The target was a minor capsid protein from Klebsiella, possibly just one domain of it. The site lay across several strands and their adjoining loops, where hydrophobic side chains sat among acidic and polar ones. The binder was a 116-residue nanobody, numbered sequentially rather than by an antibody scheme.

Target sequence: MIVEQFATLLEKKGVGKVGKTIFANAMGAEVKSGVMVVTTGIEIDGDLHDFYQDNMIVVVRDASIGAAMKRADLIMAALPMWDEEEAGVRFRYVRPLNLPTLFPKNDASLFEVGISVEFAAHLL

Starting nanobody: EVQLVESGGGLVQAGGSLGLSCSASGLVFSIVSVGWYRQAPGKQREFVARINSNGRKYYADTVKGRFTISRDNAKNTVYLQMNSLKPEDTAVYYCSSITILAREYWGQGTLVTVSS

Predicted complex (target, then binder):
Amino acid sequence: MIVEQFATLLEKKGVGKVGKTIFANAMGAEVKSGVMVVTTGIEIDGDLHDFYQDNMIVVVRDASIGAAMKRADLIMAALPMWDEEEAGVRFRYVRPLNLPTLFPKNDASLFEVGISVEFAAHLL
Amino acid sequence: EVQLVESGGGLVQAGGSLGLSCSASGLVFSIVSVGWYRQAPGKQREFVARINSNGRKYYADTVKGRFTISRDNAKNTVYLQMNSLKPEDTAVYYCSSITILAREYWGQGTLVTVSS
């Protein structure tokens, strides 16, 4: 919920393909080029007015710095989002909290780029 | 290397106040979320409070109105001001941060004991 709908909106804006290069909540070690969207890991009590305000984290992974930054730029071009609906979720906003931040290669020799986003959403 | 170091724990009487600090190093502090969790003996670790990079704050219902979280990005430090303390607030308090790569880090904890 919420993370999956945001991943689908990223697909609709040309960032990638859900299930192939865009993943909600987890991204398998076999994925060498893609993006993962997760929450902060704290459960939001959602029974208050079906309205949520929190953060999501977008992590881009690629073997190439150029490819990683290109996908990060596509994500930034898709943001901010205002009053966007997807599958029973209406995002009042989704906006970045930082510019794409590149990190050195991880243990699997892949570059990672991090983008934290802030959102507000209604469950419809 | 990411390190989170808590300080400020101690013994305090019920109704009293105590301020905790969490100093962070090895991460870009201005863009991370930092939170406080606590664990009483024999119990599971529970959420207390969190502050996002933009200053938005979240609290567990059990501490709302009594605890205040804040951050000082210039000092790479997050604070937890605990007022109107109760014996049930007795716990080891842990600082935690989730980086913009979704990596979770924890401090070693600081003990808070609230005597009746």

Every structure here was predicted, and every binding outcome was inferred from those structures without any measurement. Each step altered the best design so far, called the reference, and was compared with it.

## Step 1: positions 100 and 101

In CDR3, I to T at position 100 came with L to I at position 101. I100 had packed against target T101, F103 and G114, and L101 against target F103 and E112. Swapped into the reference, the pair severely impaired predicted binding. No reliable pose emerged. A smaller, more polar threonine or the branching of isoleucine may have spoiled the fit around F103.

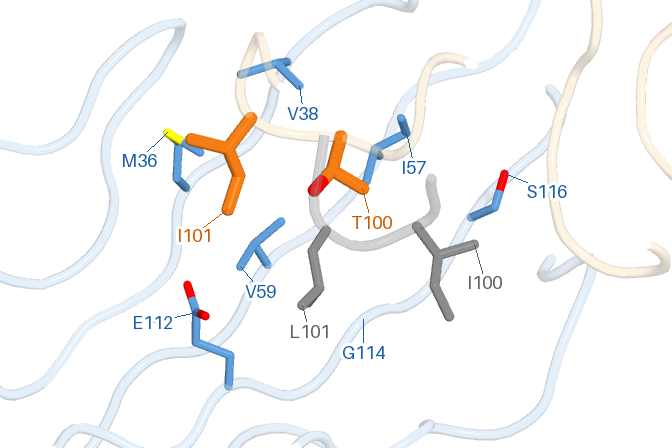
I to T at position 100 and L to I at position 101, overlaid on the earlier pose near target I57, V59 and E112, with old side chains gray, new ones orange and target residues blue. Only one of the repeated predictions is pictured each time, with dashes for its possible hydrogen bonds; the description keeps to bonds found in a majority of the models.

## Step 2: positions 53 and 56

CDR2 received S to Y at position 53 and R to Y at position 56. S53 had grazed target L97, and R56 had brushed target Q53, Y93 and E118. With two tyrosines, modelled binding deteriorated sharply. The binder could not be placed confidently, perhaps because one or both rings crowded the interface.

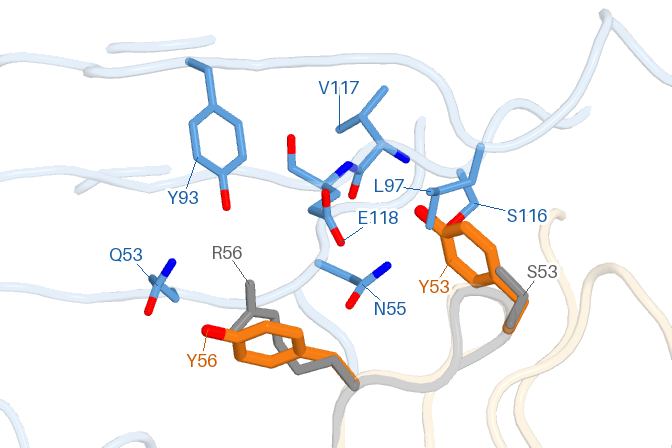
S to Y at position 53 and R to Y at position 56, overlaid on the earlier pose near target Q53, L97 and E118.

## Step 3: position 58

Y to L at position 58 replaced a CDR2 ring that rested on target Q53 and D54. Once it was made, the binder was expected to grip about as tightly as the reference. Leucine leaned on target E43 instead, apparently an even trade, and was not kept.

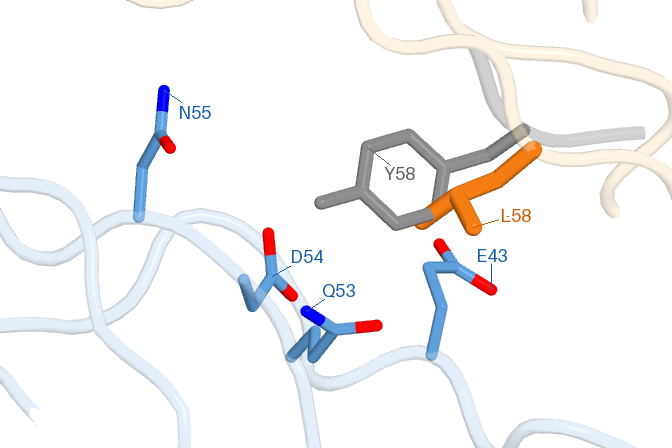
Y to L at position 58, with target E43, Q53 and D54.

## Step 4: position 50

R to S at position 50 replaced a CDR2 arginine that formed a salt bridge with target D54. The change weakened predicted binding. Serine only skimmed target I42. Binder R56 gained a hydrogen bond and packing with target Q53, and binder Y58 reached target I42, but these seemingly could not replace the charge pair.

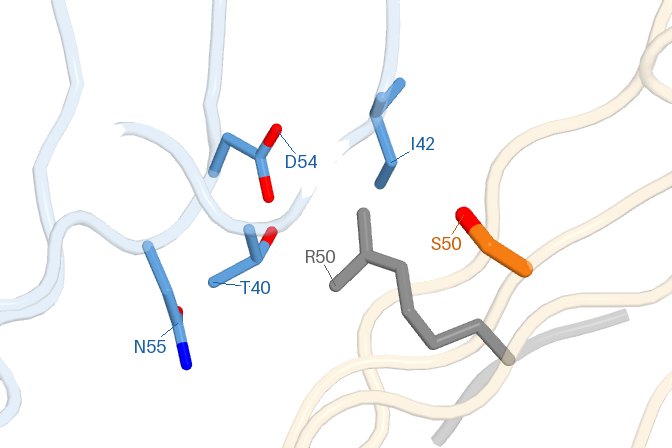
R to S at position 50, with target I42 and D54.

## Step 5: position 58

Y to F at position 58 removed the hydroxyl from the ring lying against target Q53 and D54. Computed binding improved, and this design became the reference. F58 packed on target E43 and D54, while binder R56 packed against and hydrogen-bonded to target Q53. Without its hydroxyl, the ring may have settled better against the carbon portions of the acidic side chains.

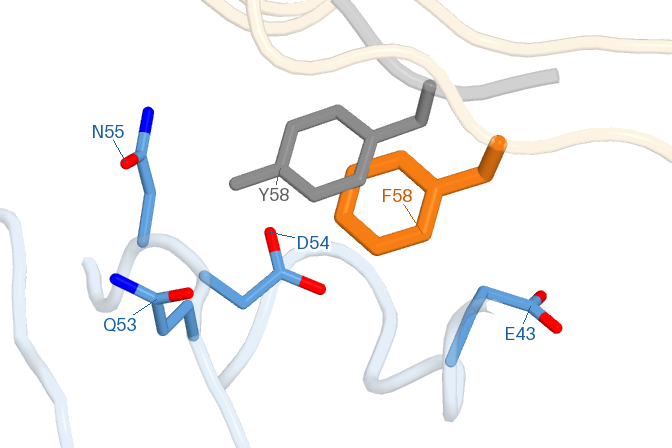
Y to F at position 58, with target E43, Q53 and D54.

## Step 6: positions 50 and 54

R to D at position 50 accompanied N to R at position 54. Binder R50 had paired with target D54, and binder N54 had hydrogen-bonded to target E118. With both made, the binder was predicted to hold far more loosely, and its pose was uncertain. An aspartate facing target D54 would likely be repelled, though the new arginine may also have contributed.

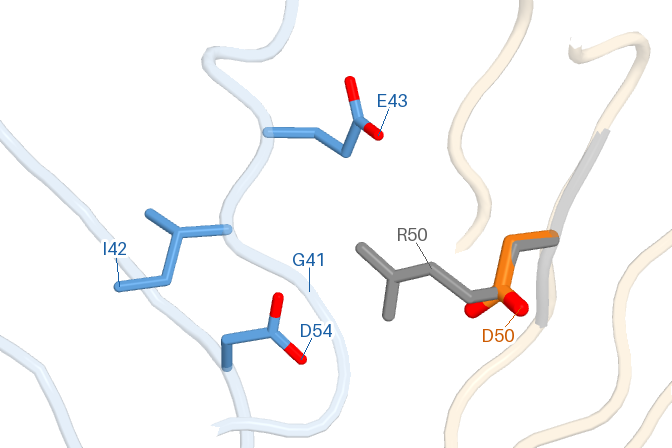
R to D at position 50, overlaid on the earlier pose near target E43 and D54.

## Step 7: position 57

K to I at position 57 altered a CDR2 residue with no consistent target contact. Introduced into the reference, it left predicted binding essentially unchanged. Isoleucine made no lasting contact either, which probably explained the indifference, and lysine stayed.

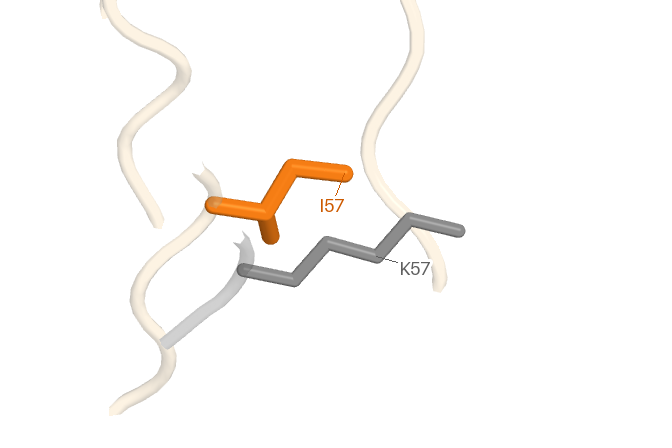
K to I at position 57, with no target residue near enough to draw.

## Step 8: position 101

L to T at position 101 shortened a side chain that lay against target F103 and E112. Modelled binding fell below the reference. Threonine kept F103 but lost E112, and binder A102 came away from target I57. Leucine's longer hydrophobic reach probably helped seat this part of CDR3.

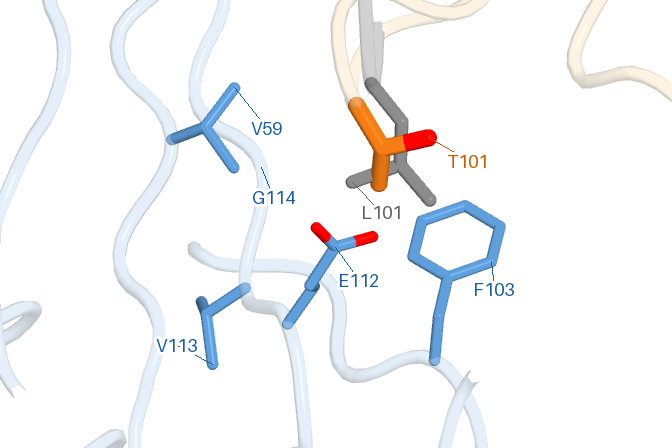
L to T at position 101, with target V59, F103 and E112.

## Step 9: positions 31 and 99

I to F at position 31 in CDR1 was paired with T to L at position 99 in CDR3. I31 had packed on target N98, and T99 had lightly touched target I57. After these changes, the expected grip was much looser. No dependable pose was found. Both replacements added bulk, and either might have lacked room.

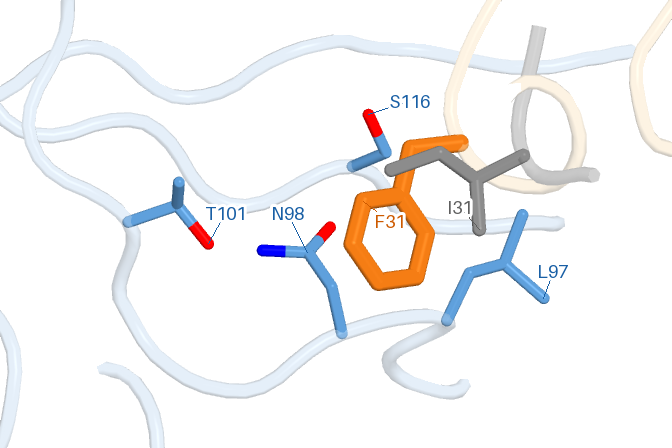
I to F at position 31, with target L97, N98 and T101.

## Step 10: positions 58 and 100

F to H at position 58 came with I to T at position 100. F58 had rested on target E43 and D54, and I100 on target T101, F103 and G114. Together the changes greatly impaired predicted binding. Histidine held no stable contact, and threonine merely brushed the strands around target F103. Greater polarity seemed to cost packing at both places, though their shares could not be separated.

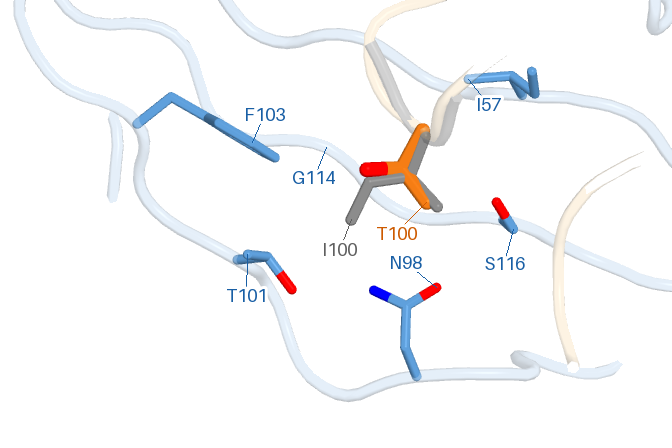
I to T at position 100, with target T101, F103 and G114.

## Step 11: position 102

A to F at position 102 enlarged a CDR3 residue whose methyl group sat against target I57. Computed binding dropped steeply. There was no trustworthy pose, suggesting that the ring did not fit despite its hydrophobic surroundings.

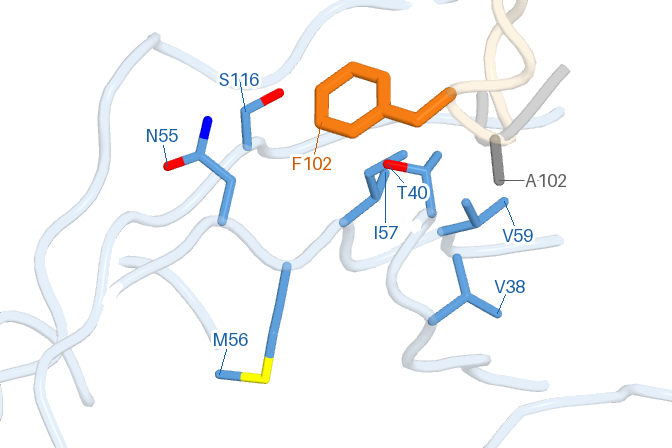
A to F at position 102, overlaid near target V38, I57 and V59.

## Step 12: position 102

A to Y at position 102 replaced the same alanine beside target I57. With tyrosine in place, the predicted hold was far weaker than the reference's. The ring packed on target M36, V38 and I57, so the contacts alone did not explain the loss. Both aromatic results pointed to a preference for a small residue.

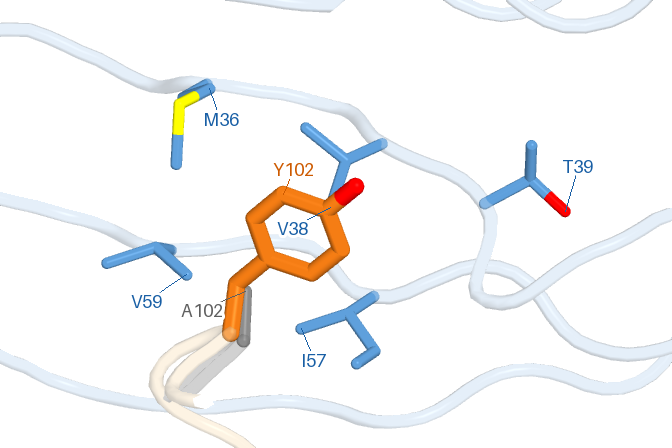
A to Y at position 102, with target M36, V38 and I57.

## Step 13: positions 29 and 33

CDR1 received F to N at position 29 and S to T at position 33. F29 had no regular target contact, and S33 had grazed target T40 and N55. Swapped in, the pair greatly boosted predicted binding, and both were carried into the new reference.

N29 made no steady contact, but T33 packed on target T40. Binder V32 gained packing on target T40 and I57, and binder N54 a hydrogen bond to target N55. Binder R56 lost its hydrogen bond to target Q53, I100 left target T101, and A102 left target I57. Threonine's extra methyl may have seated CDR1 more closely, or N29 may have reshaped the loop; neither was tested alone.

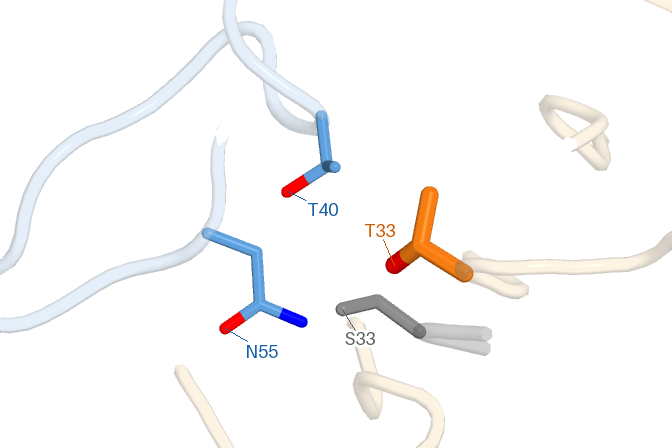
S to T at position 33, with target T40 and N55.

## Step 14: positions 33 and 98

T to V at position 33 was combined with I to L at position 98. Both old residues had packed on target T40. Modelled binding held steady, and the reference stood. Both replacements kept T40 and leucine added target I57, while binder V32 lost T40. Similarly sized side chains apparently did much the same job.

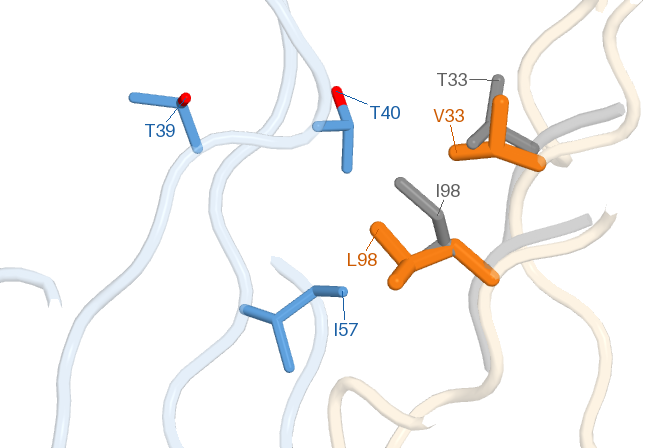
T to V at position 33 and I to L at position 98, with target T40 and I57.

## Step 15: position 33

T to I at position 33 enlarged a residue pressed against target T40. Once it was made, the binder was expected to grip more loosely. Isoleucine kept T40, and binder A102 regained target I57. However, binder V32 lost target T40 and I57, and binder R50 lost its packing on target G41. The extra length may have held these neighbours away.

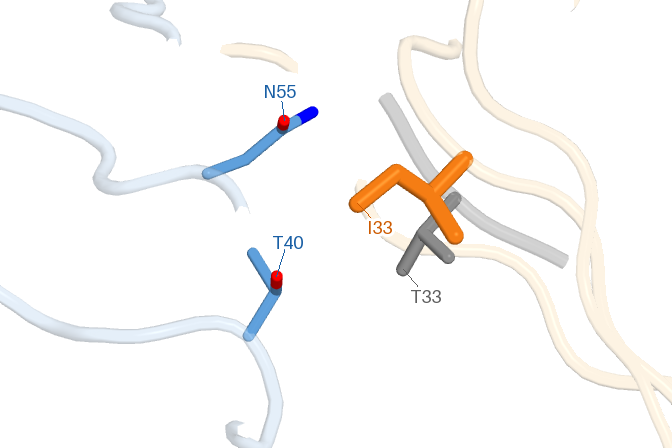
T to I at position 33, with target T40 and N55.

## Step 16: positions 52 and 100

N to S at position 52 came with I to R at position 100. N52 had hydrogen-bonded to target D54 and packed on target N55, while I100 covered target F103, G114, I115 and S116. In the reference, these changes badly impaired computed binding.

Serine hydrogen-bonded to target N55 instead of D54. Binder N54 lost its own bond to N55, and binder V32 gained packing there. Arginine hydrogen-bonded to target N98 and T101 and kept F103 and G114, but no longer packed on I115 and S116. Burying a charge may have cost more than the new bonds returned, though serine's part remained unknown.

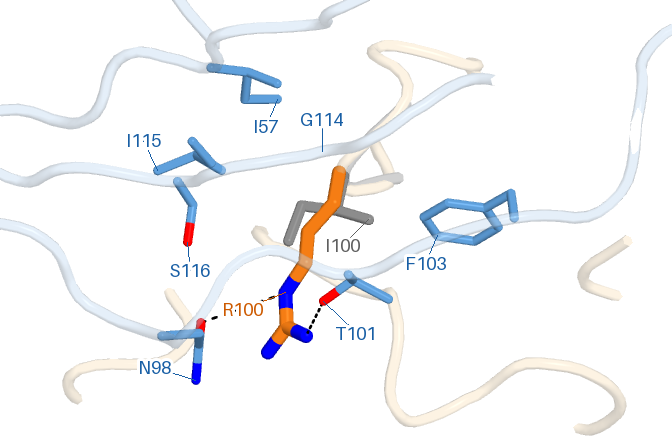
I to R at position 100, with target N98, T101, F103 and G114.

## Step 17: position 58

F to W at position 58 enlarged a ring that by then lay against target D45 and D54. Predicted binding declined. Tryptophan kept only D54, and binder R50 lost its packing on target G41, although binder N52 gained a hydrogen bond to target N55. The double ring was probably too broad to sit as phenylalanine had.

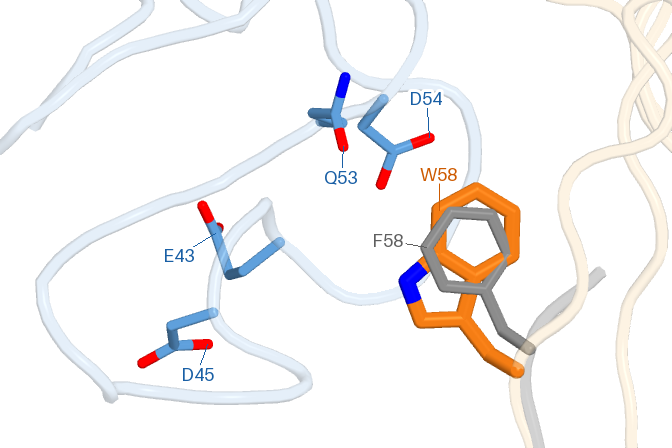
F to W at position 58, with target D45 and D54.

## Step 18: position 98

I to N at position 98 put an amide in place of a hydrophobic side chain touching target T40. With it, the modelled grip was looser than the reference's. Asparagine still met T40, and binder R50 and R56 gained hydrogen bonds to the target G41 backbone and Q53, respectively. Yet binder V32 lost target T40, R50 lost its packing on G41, and N54 lost its bond to target N55. A polar group seemed ill suited to this cluster.

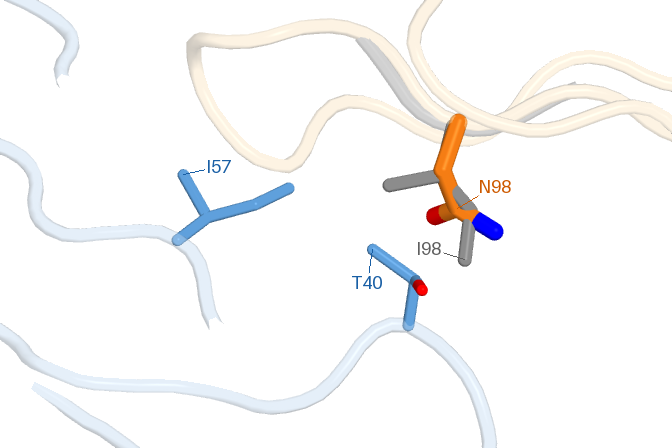
I to N at position 98, with target T40 and I57.

## The resulting design

The best design came from step 13 and carried F to N at position 29, S to T at position 33 and Y to F at position 58. Its interface was modelled confidently, and it was predicted to bind far better than the start.

Final nanobody: EVQLVESGGGLVQAGGSLGLSCSASGLVNSIVTVGWYRQAPGKQREFVARINSNGRKFYADTVKGRFTISRDNAKNTVYLQMNSLKPEDTAVYYCSSITILAREYWGQGTLVTVSS

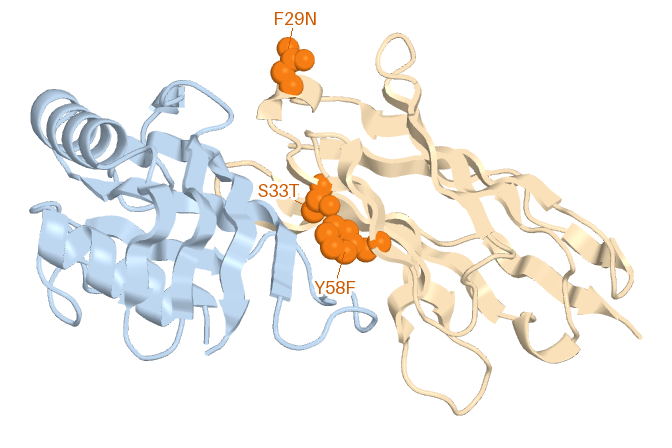
The whole final complex, with the target pale blue, the binder pale orange and side chains that differ from the start as orange spheres.

## What the target wanted

The predictions favored compact hydrophobic packing on the target's strands. Binder I100 and L101 met target F103, with R103 forming a salt bridge to target E112 nearby. Binder V32, T33 and I98 clustered on target T40. Position 33 suited a small branched residue, and position 98 an aliphatic one.

At the acidic part of the site, the predictions favored arginine at binder position 50, paired with target D54, and phenylalanine at position 58. Binder N52 and N54 supplied hydrogen bonds to target D54, N55 and E118, though neither was varied alone. In the framework, K64 paired with target D47, while D61 placed a like charge near it.

The models argued against removing R50, aromatic rings at binder position 102, isoleucine at 33, tryptophan at 58, and polar residues at 98 or 101. Polar or charged residues at 100 also fared poorly, though always alongside another change. Extra contacts helped little when the side chain seemed not to fit.